Side-chain replacements in an antibody Fv against glutaredoxin-2

The target was mitochondrial glutaredoxin-2 from Bdelloidea: MALNSSLSAADHIQKLIHDYPVVIFSKSNCPYCNKAKKILSKYTLDNKYYVLELNQLSNTDEYQTELQKLTNDRTVPRIFIDGKCIGDEEDLENLEKTGDLKKQLEAIKDL

The starting Fv, numbered sequentially along each chain, was: VH: QITLKESGPTLVKPTQTLTLTCTFSGFSLFNDDAAVSWIRQPPGKALEWLASILWDDDKYNNPSLKSRLTVTKDTSKNQVVLTMTNMDPVDTATYYCARGFDDSSSRGLFRVWGQGTLVTVSS VL: DIQMTQSPSSLSTSVGDRVTITCRASQGISDKLAWYQQKPGKAPKLLIYAADFLQSGVASRFSGSGSGTDFTFTISSLQPEDVATYFCQQYKSPPYTFGQGTKLEIK

Structure prediction before any mutation:
């Protein structure tokens, strides 16, 4: 049912950022996407973390168009924490360096 | 598996136009948001970036060679073509094509390279 | 244009030794710095990007550091298969520019 072609890109994006505390919109061969995933791998996120690999979908451009509308930036990685876009890899790395990422992730419910 | 291969003449006379073709497989310019770039290396010298072409047909040329370079693509054949006019002996180099990315954070990062082709320009 | 200056131009050392190569950009490039390995007659191979991030499949003895204008590439323990030319490249802005390379040999 998830990733069913009956969901539009817009609806699918909204569902993911609602259902998962941490979402990364990614491309599997993107260098900075891989760097962002490595930063997040330092945390035990289990079922609170979702990676959508846009380059593995049949309608990649539709997703990036909707990300542009939602965040004013269509590029990957696009990273969401608690339904809010925190930006790209540089933004994530800055949060990690300051300790703010740890604080945000530890504040996620069900912990 | 991603591969790229350069093809074209190996010997060119001064003032002639060089045309090189990069044929690639294992990725699509459109579906993978890829870029293809041309880089050259004169014997014993540093690598020099020449040009890049993106899936949406955006092009970037090295300003020092801008008037001499044309880059085109044929997405149906998975080919990118470099044309370089008014060749000179100083243009003797190994010419590579390479796969890069079109996103702003990794544009200009060359992940997979072709084997290269030596082009000699002699009078 | 952003000029990249590497040091040293060549280096000869022993298996097991630590190797250090430096790269300086003529202006700030944040972390947009890659390191490549090139063996004779072969195409370059990407080892490190974002100054310090190892490309997938690259041995852990390779590392990088730096930000801004000053960057360092390190091989923690030189192996025979590491004989090659190494060069840095900035990808902050076009024209994308390369260092002149460092030829690494074993004594």
């Amino acid at each position: 049912m998830a990733l069913n072609s009956s969901l539009s890109a817009a609806d699918h994006i909204q569902k993911l950022i609602h259902d998962y505390p941490v979402v990364i919109f990614s491309k599997s061969n993107c260098p900075y996407c891989n760097k962002a995933k490595k930063i997040l791998s330092k945390y035990t996120l289990d079922n609170k973390y979702y990676v959508l690999e846009l380059n593995q979908l049949s309608n990649t451009d539709e997703y990036q168009t909707e990300l542009q509308k939602l965040t004013n930036d269509r590029t990957v990685p696009r990273i969401f924490i608690d339904g809010k876009c925190i930006g790209d890899e540089e933004d994530l790395e800055n949060l990690e360096k300051t300790g703010d990422l740890k604080k945000q992730l530890e504040a996620i419910k069900d912990l | 598996q991603i591969t790229l291969k350069e093809s074209g003449p190996t010997l060119v006379k001064p003032t002639q136009t060089l045309t090189l073709t990069c044929t690639f497989s294992g990725f699509s310019l459109f579906n993978d948001d890829a870029a293809v770039s041309w880089i050259r290396q004169p014997p014993g010298k540093a690598l020099e970036w020449l040009a890049s072409i993106l899936w949406d047909d955006d092009k970037y040329n090295n300003p020092s060679l801008k008037s001499r370079l044309t880059v085109t693509k044929d997405t149906s054949k998975n080919q990118v073509v470099l044309t370089m006019t008014n060749m000179d002996p100083v243009d003797t180099a190994t010419y590579y094509c390479a796969r890069g990315f079109d996103d702003s954070s990794s544009r200009g990062l060359f992940r997979v390279w072709g084997q290269g082709t030596l082009v000699t320009v002699s009078s | 244009d952003i000029q990249m200056t590497q040091s040293p131009s060549s280096l000869s050392t022993s298996v097991g030794d630590r190797v250090t190569i430096t790269c300086r950009a003529s202006q700030g490039i944040s972390d947009k710095l890659a390191w490549y390995q090139q063996k004779p007659g072969k195409a370059p191979k990407l080892l490190i990007y974002a100054a310090d991030f190892l490309q997938s499949g690259v041995a852990s003895r390779f590392s990088g550091s730096g930000s801004g204008t000053d960057f360092t590439f390190t091989i923690s323990s030189l192996q025979p298969e590491d004989v090659a030319t190494y060069f840095c490249q900035q990808y902050k802005s076009p024209p994308y520019t390369f260092g002149q390379g460092t030829k690494l040999e074993i004594k």

All structures were predicted, and effects on binding were computed from them rather than measured.

Step 1 made VH Asp33Leu/Phe101Gly, in CDR-H1 and CDR-H3, and its predicted effect was to weaken binding. Neither the starting design nor the variant could be placed reliably on the target, so contacts offered no explanation.

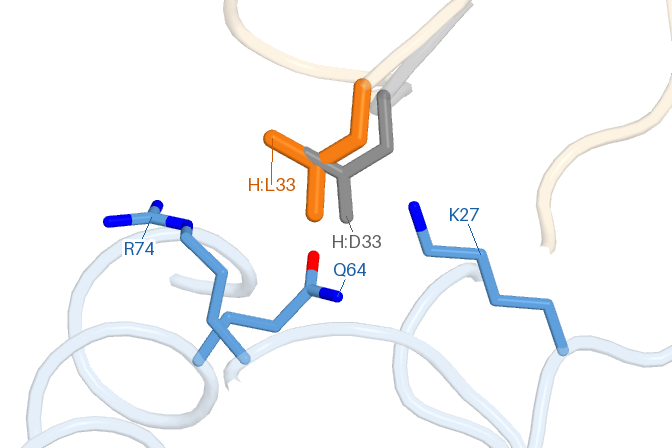
VH Asp33Leu near target Lys27, Gln64 and Arg74, with the old binder laid onto the new pose (old side chain gray, new one orange, target residues blue). Here and below, any dashes link polar atoms that lie close in one sampled model; some don't hold up in repeat predictions, and the text doesn't count them.

In step 2, VH Asp33Leu alone was unfavorable for predicted binding. The pose remained uncertain, but exchanging this carboxylate for a hydrophobic side chain was evidently costly even with VH Phe101 intact. The starting design remained the running best.

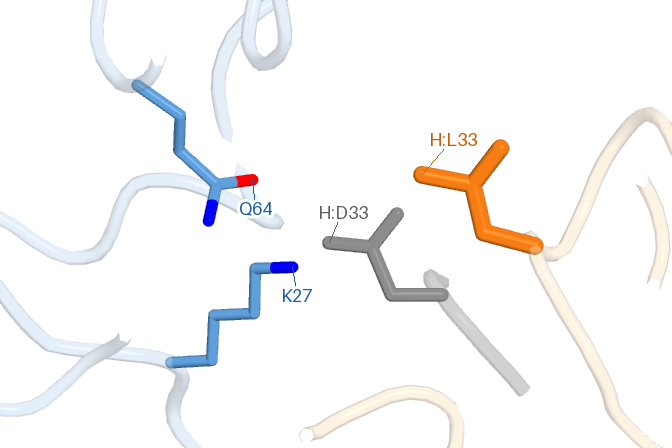
VH Asp33Leu with target Lys27 and Gln64.

In step 3, the VH Arg99Gln variant was set against the running best, and its modelled binding was far superior. A well-defined pose emerged, although Gln99 itself made no consistent contact with the target. The benefit was probably indirect, perhaps because removing a long, positive side chain at the base of CDR-H3 let the loop sit differently. The replacement was carried forward.

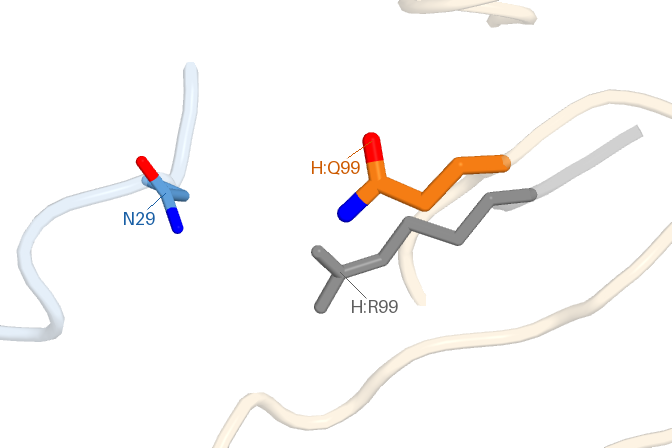
VH Arg99Gln with target Asn29.

With VL Phe53Asp in step 4, predicted binding went down sharply. The CDR-L2 phenylalanine had rested against Lys35 and Lys38 on a target helix, and without it the complex lost its defined pose. Aspartate might seem a natural partner for lysines, but the result suggested that covering their hydrocarbon stems mattered more than matching their charge.

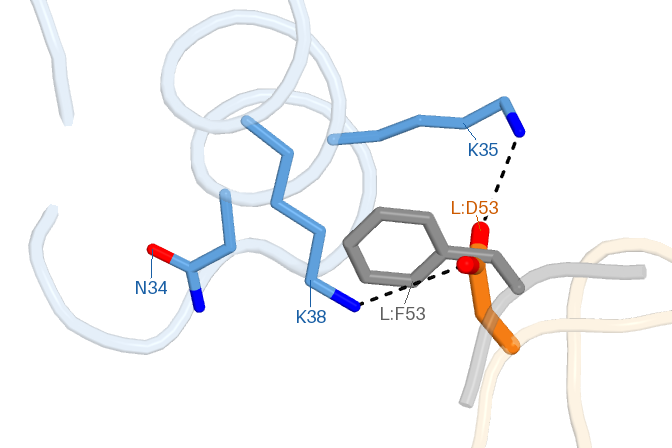
VL Phe53Asp with target Asn34, Lys35 and Lys38.

In step 5, the computed interface for VH Trp55Tyr/Arg111Val was better than that of the running best. Tyr55 in CDR-H2 lay against target Arg74, where tryptophan had found no lasting contact. In CDR-H3, Arg111 had touched target Asn29, whereas Val111 met Pro31, a nonpolar ring suited to a small hydrophobic partner.

Elsewhere, VH Asp32 traded a hydrogen bond to target Asn55 for a salt bridge with Lys27, VH Asp103 reached target Thr75, and VH Ser105 hydrogen-bonded to target Glu90. VH Phe30 and Asn31 lost contacts with target Asp61 and Lys27, respectively. Both replacements were kept, and their contributions could not be separated.

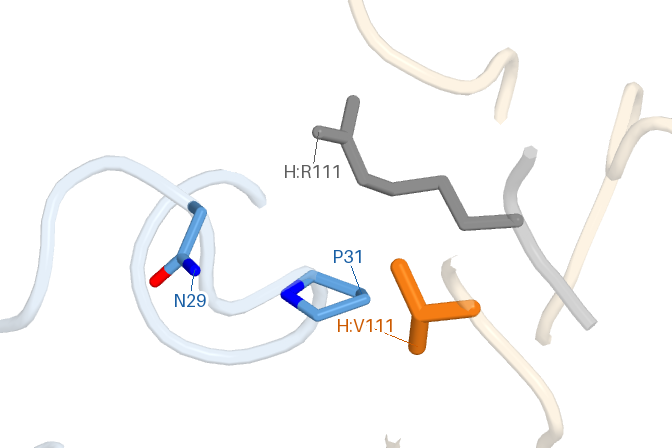
VH Arg111Val with target Asn29 and Pro31.

Step 6 evaluated VH Tyr55Val/Ser106Glu/Leu109Tyr, and the prediction was strongly unfavorable. The original residues had contacted target Arg74, Tyr32 and Pro31, respectively, and the variant had no dependable pose. The lost ring, the added charge or crowding near Pro31 could each have been responsible.

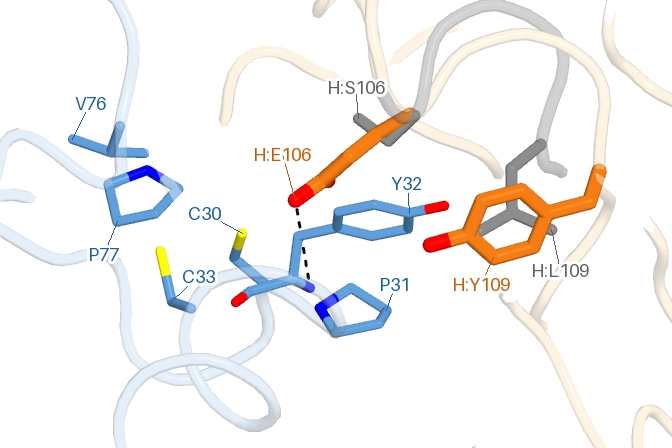
VH Ser106Glu/Leu109Tyr with target Cys30, Pro31, Tyr32, Cys33, Val76 and Pro77.

What VH Asn31Gly/Asp33Leu/Phe101Gly did in step 7 was weaken predicted binding. Asn31 had touched target Asp61 and made a backbone hydrogen bond to Arg74. VH Asp33 had formed a salt bridge with target Lys27, and VH Phe101 had covered target Asn29, Cys30 and Pro31. None of the new residues held a contact.

VH Asp102 took over the pairing with Lys27 and touched target Val76, but VH Asp103 came close to the like charge of target Asp88. VH Ser105 also left target Tyr32, and VL Lys32 lost its salt bridge with target Glu90. The cost could not be assigned to one replacement.

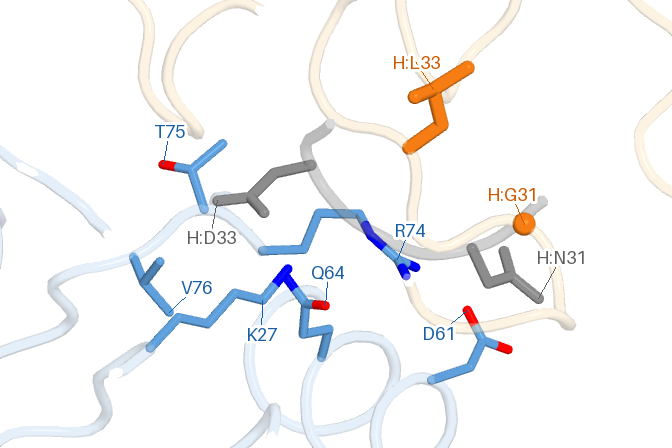
VH Asn31Gly/Asp33Leu with target Lys27, Asp61, Gln64, Arg74, Thr75 and Val76.

In step 8, VL Tyr91His was highly unfavorable for modelled binding. The CDR-L3 tyrosine had hydrogen-bonded to target Tyr32, which histidine only grazed, probably because it was too short. VH Asp32, Ser105 and Ser106 also lost interactions with target Lys27, Glu90 and Tyr32, respectively. New contacts from VH Asp33 to target Gln64 and from VL Ala50 to target Tyr32 did not compensate.

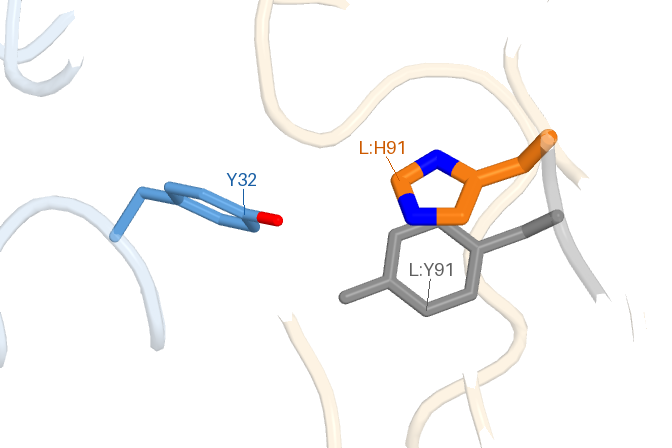
VL Tyr91His with target Tyr32.

Step 9 compared the VH Ser105Ile variant with the running best, and their predicted binding was about the same. Serine had touched target Tyr32 and Glu90 and hydrogen-bonded to the latter. Isoleucine extended the packing to Asp88 and Glu89 but gave up that bond, and the salt bridge from VL Lys32 to Glu90 disappeared. Gains and losses appeared to cancel, and serine was retained.

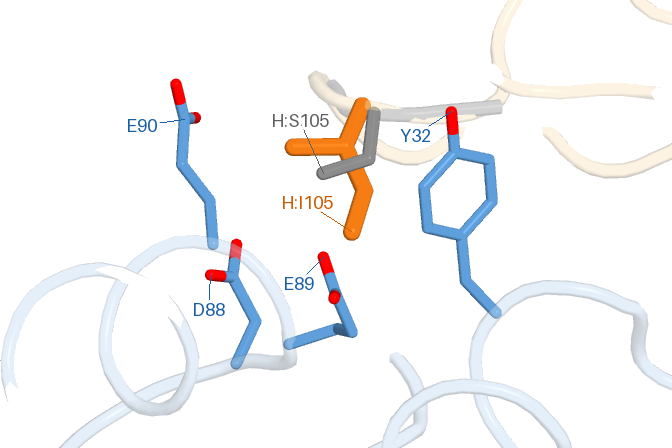
VH Ser105Ile with target Tyr32, Asp88, Glu89 and Glu90.

With VH Asn31Tyr in step 10, predicted binding stayed put. Tyrosine reproduced the contact with target Asp61 and the backbone hydrogen bond to Arg74, so the larger ring found no new partner. VH Ile2 lost touch with target Asn29, and the polar links from VH Ser105 and VL Lys32 to target Glu90 lapsed without evident cost. Asparagine was kept.

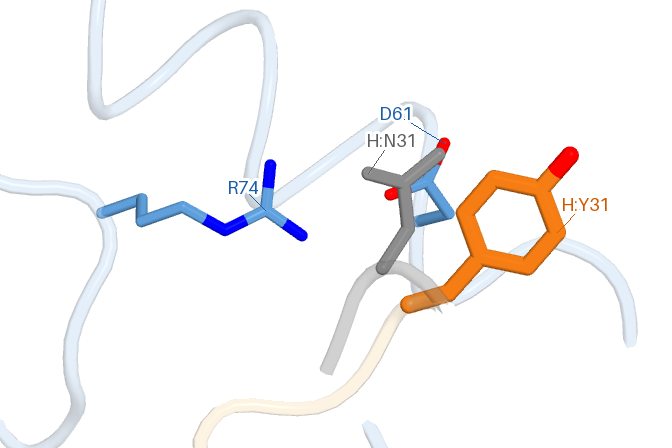
VH Asn31Tyr with target Asp61 and Arg74.

In step 11, the modelled interface for VH Leu29Ser was better than that of the running best. Neither residue engaged the target consistently, while VL Tyr91 gained packing against target Tyr32 and VH Ile2 left target Asn29. The contacts gave no direct explanation, though a change in the shape of CDR-H1 was plausible. The variant became the running best.

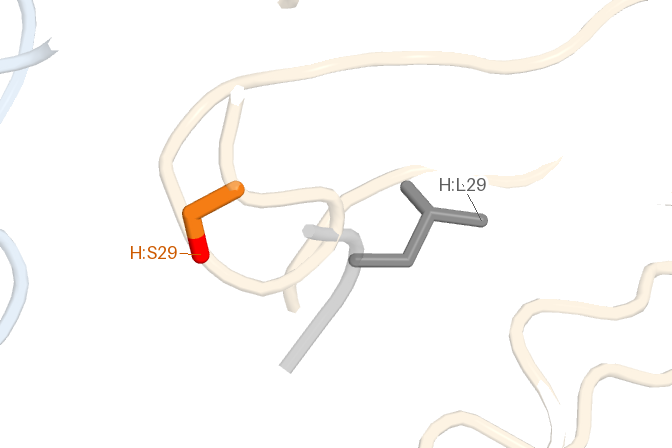
VH Leu29Ser, with the old binder laid onto the new pose and no target residue near enough to draw.

Step 12 assessed VL Gln55Val, and the computed effect on binding was neutral. Glutamine had only brushed target Pro31, so there was presumably little to lose when valine made no regular contact. VH Ser106 also slipped off target Tyr32. The replacement was not adopted.

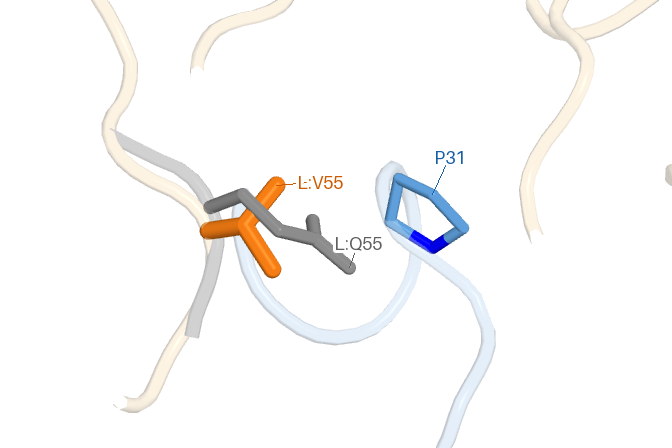
VL Gln55Val with target Pro31.

Step 13 combined VH Phe30Leu/Ser105Ile with VL Tyr49Val, and the predicted effect was to strengthen binding. VH position 30 had no stable contact before or after. VH Ser105 had by now been touching only target Tyr32, whereas isoleucine also reached Asp88 and Glu90. In the VL framework, Val49 stayed against target Pro31 but gave up the tyrosine's hydrogen bond to that residue's backbone and its contact with Tyr32.

VH Leu109 now met target Tyr32, VL Gln55 settled against target Pro31, and VH Asp32 gained a backbone hydrogen bond to target Lys27. The smaller valine may have let its neighbors close in. No single replacement could be credited, particularly as Ser105Ile alone had been neutral earlier. All three were carried forward.

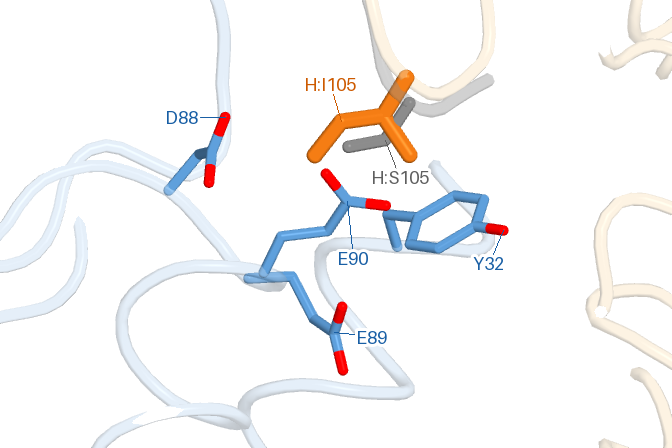
VH Ser105Ile with target Tyr32, Asp88, Glu89 and Glu90.

In step 14, VH Ile105Leu/Ser106Val was unfavorable for predicted binding. Leucine kept target Tyr32 and Glu90 but lost Asp88, while valine contacted Tyr32 as serine had. The decline came despite a new hydrogen bond from VH Asp103 to target Thr75 and relief of a like-charge approach between VL Asp31 and target Glu93. A poorer fit at either position was possible, but the contacts did not settle the cause.

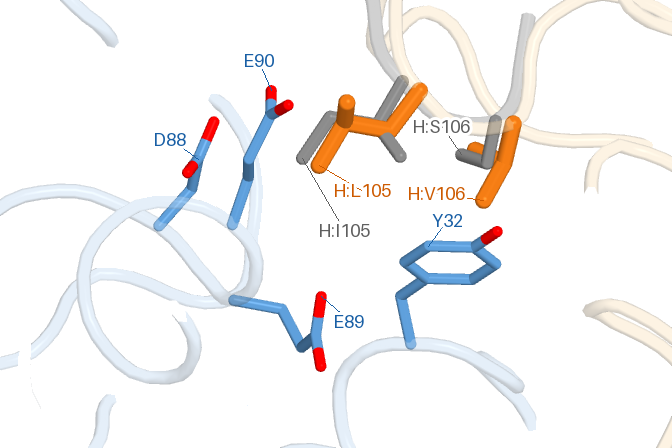
VH Ile105Leu/Ser106Val with target Tyr32, Asp88, Glu89 and Glu90.

In step 15, the VL Phe53Pro variant was set against the running best, and its modelled binding was far inferior. Phenylalanine had spanned target Asn34, Lys35 and Lys38, and proline held none of them. An added contact between VH Ile105 and target Glu89 did not offset this. As with aspartate, loss of the broad aromatic surface was the likely cause.

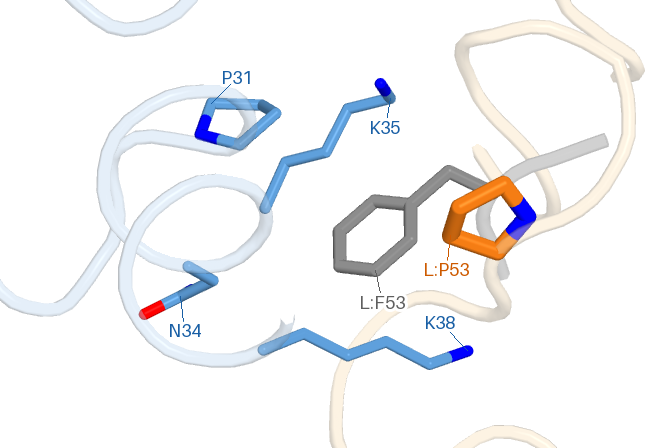
VL Phe53Pro with target Pro31, Asn34, Lys35 and Lys38.

The overall best was the design from step 13, carrying VH Leu29Ser/Phe30Leu/Trp55Tyr/Arg99Gln/Ser105Ile/Arg111Val and VL Tyr49Val. Its interface was modelled with confidence, and its predicted binding was far better than that of the starting design.

Its sequence was: VH: QITLKESGPTLVKPTQTLTLTCTFSGFSSLNDDAAVSWIRQPPGKALEWLASILYDDDKYNNPSLKSRLTVTKDTSKNQVVLTMTNMDPVDTATYYCAQGFDDSISRGLFVVWGQGTLVTVSS VL: DIQMTQSPSSLSTSVGDRVTITCRASQGISDKLAWYQQKPGKAPKLLIVAADFLQSGVASRFSGSGSGTDFTFTISSLQPEDVATYFCQQYKSPPYTFGQGTKLEIK

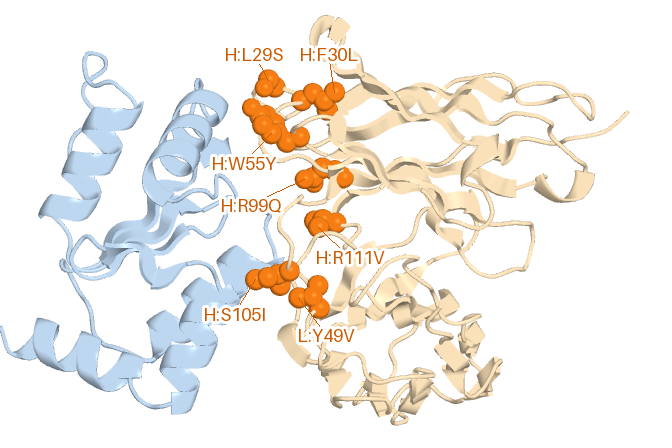
The final complex, with the target pale blue, the binder pale orange and the side chains that differ from the start as orange spheres.

Overall, the predictions favored a binder that enclosed target Pro31 and Tyr32 with mostly nonpolar side chains. VH Phe101 and Val111 and VL Val49 and Gln55 surrounded the proline. VH Ile105, Ser106 and Leu109 met the tyrosine, as did VL Tyr91, whose reach and hydrogen bond appeared especially important. An aromatic ring at VL 53 was strongly preferred against target Asn34, Lys35 and Lys38. Around this core, VH Asp33 paired with target Lys27, VH Tyr55 packed against and hydrogen-bonded to target Arg74, and VL Lys32 made a seemingly dispensable salt bridge with target Glu90. Without contacting the target directly, glutamine was favored over arginine at VH 99, and serine over leucine at VH 29.

The predictions disfavored aspartate or proline at VL 53, histidine at VL 91 and leucine at VH 33. They also went against the combinations that put glycine at VH 101 or a larger residue at VH 106, although those replacements were never tested alone.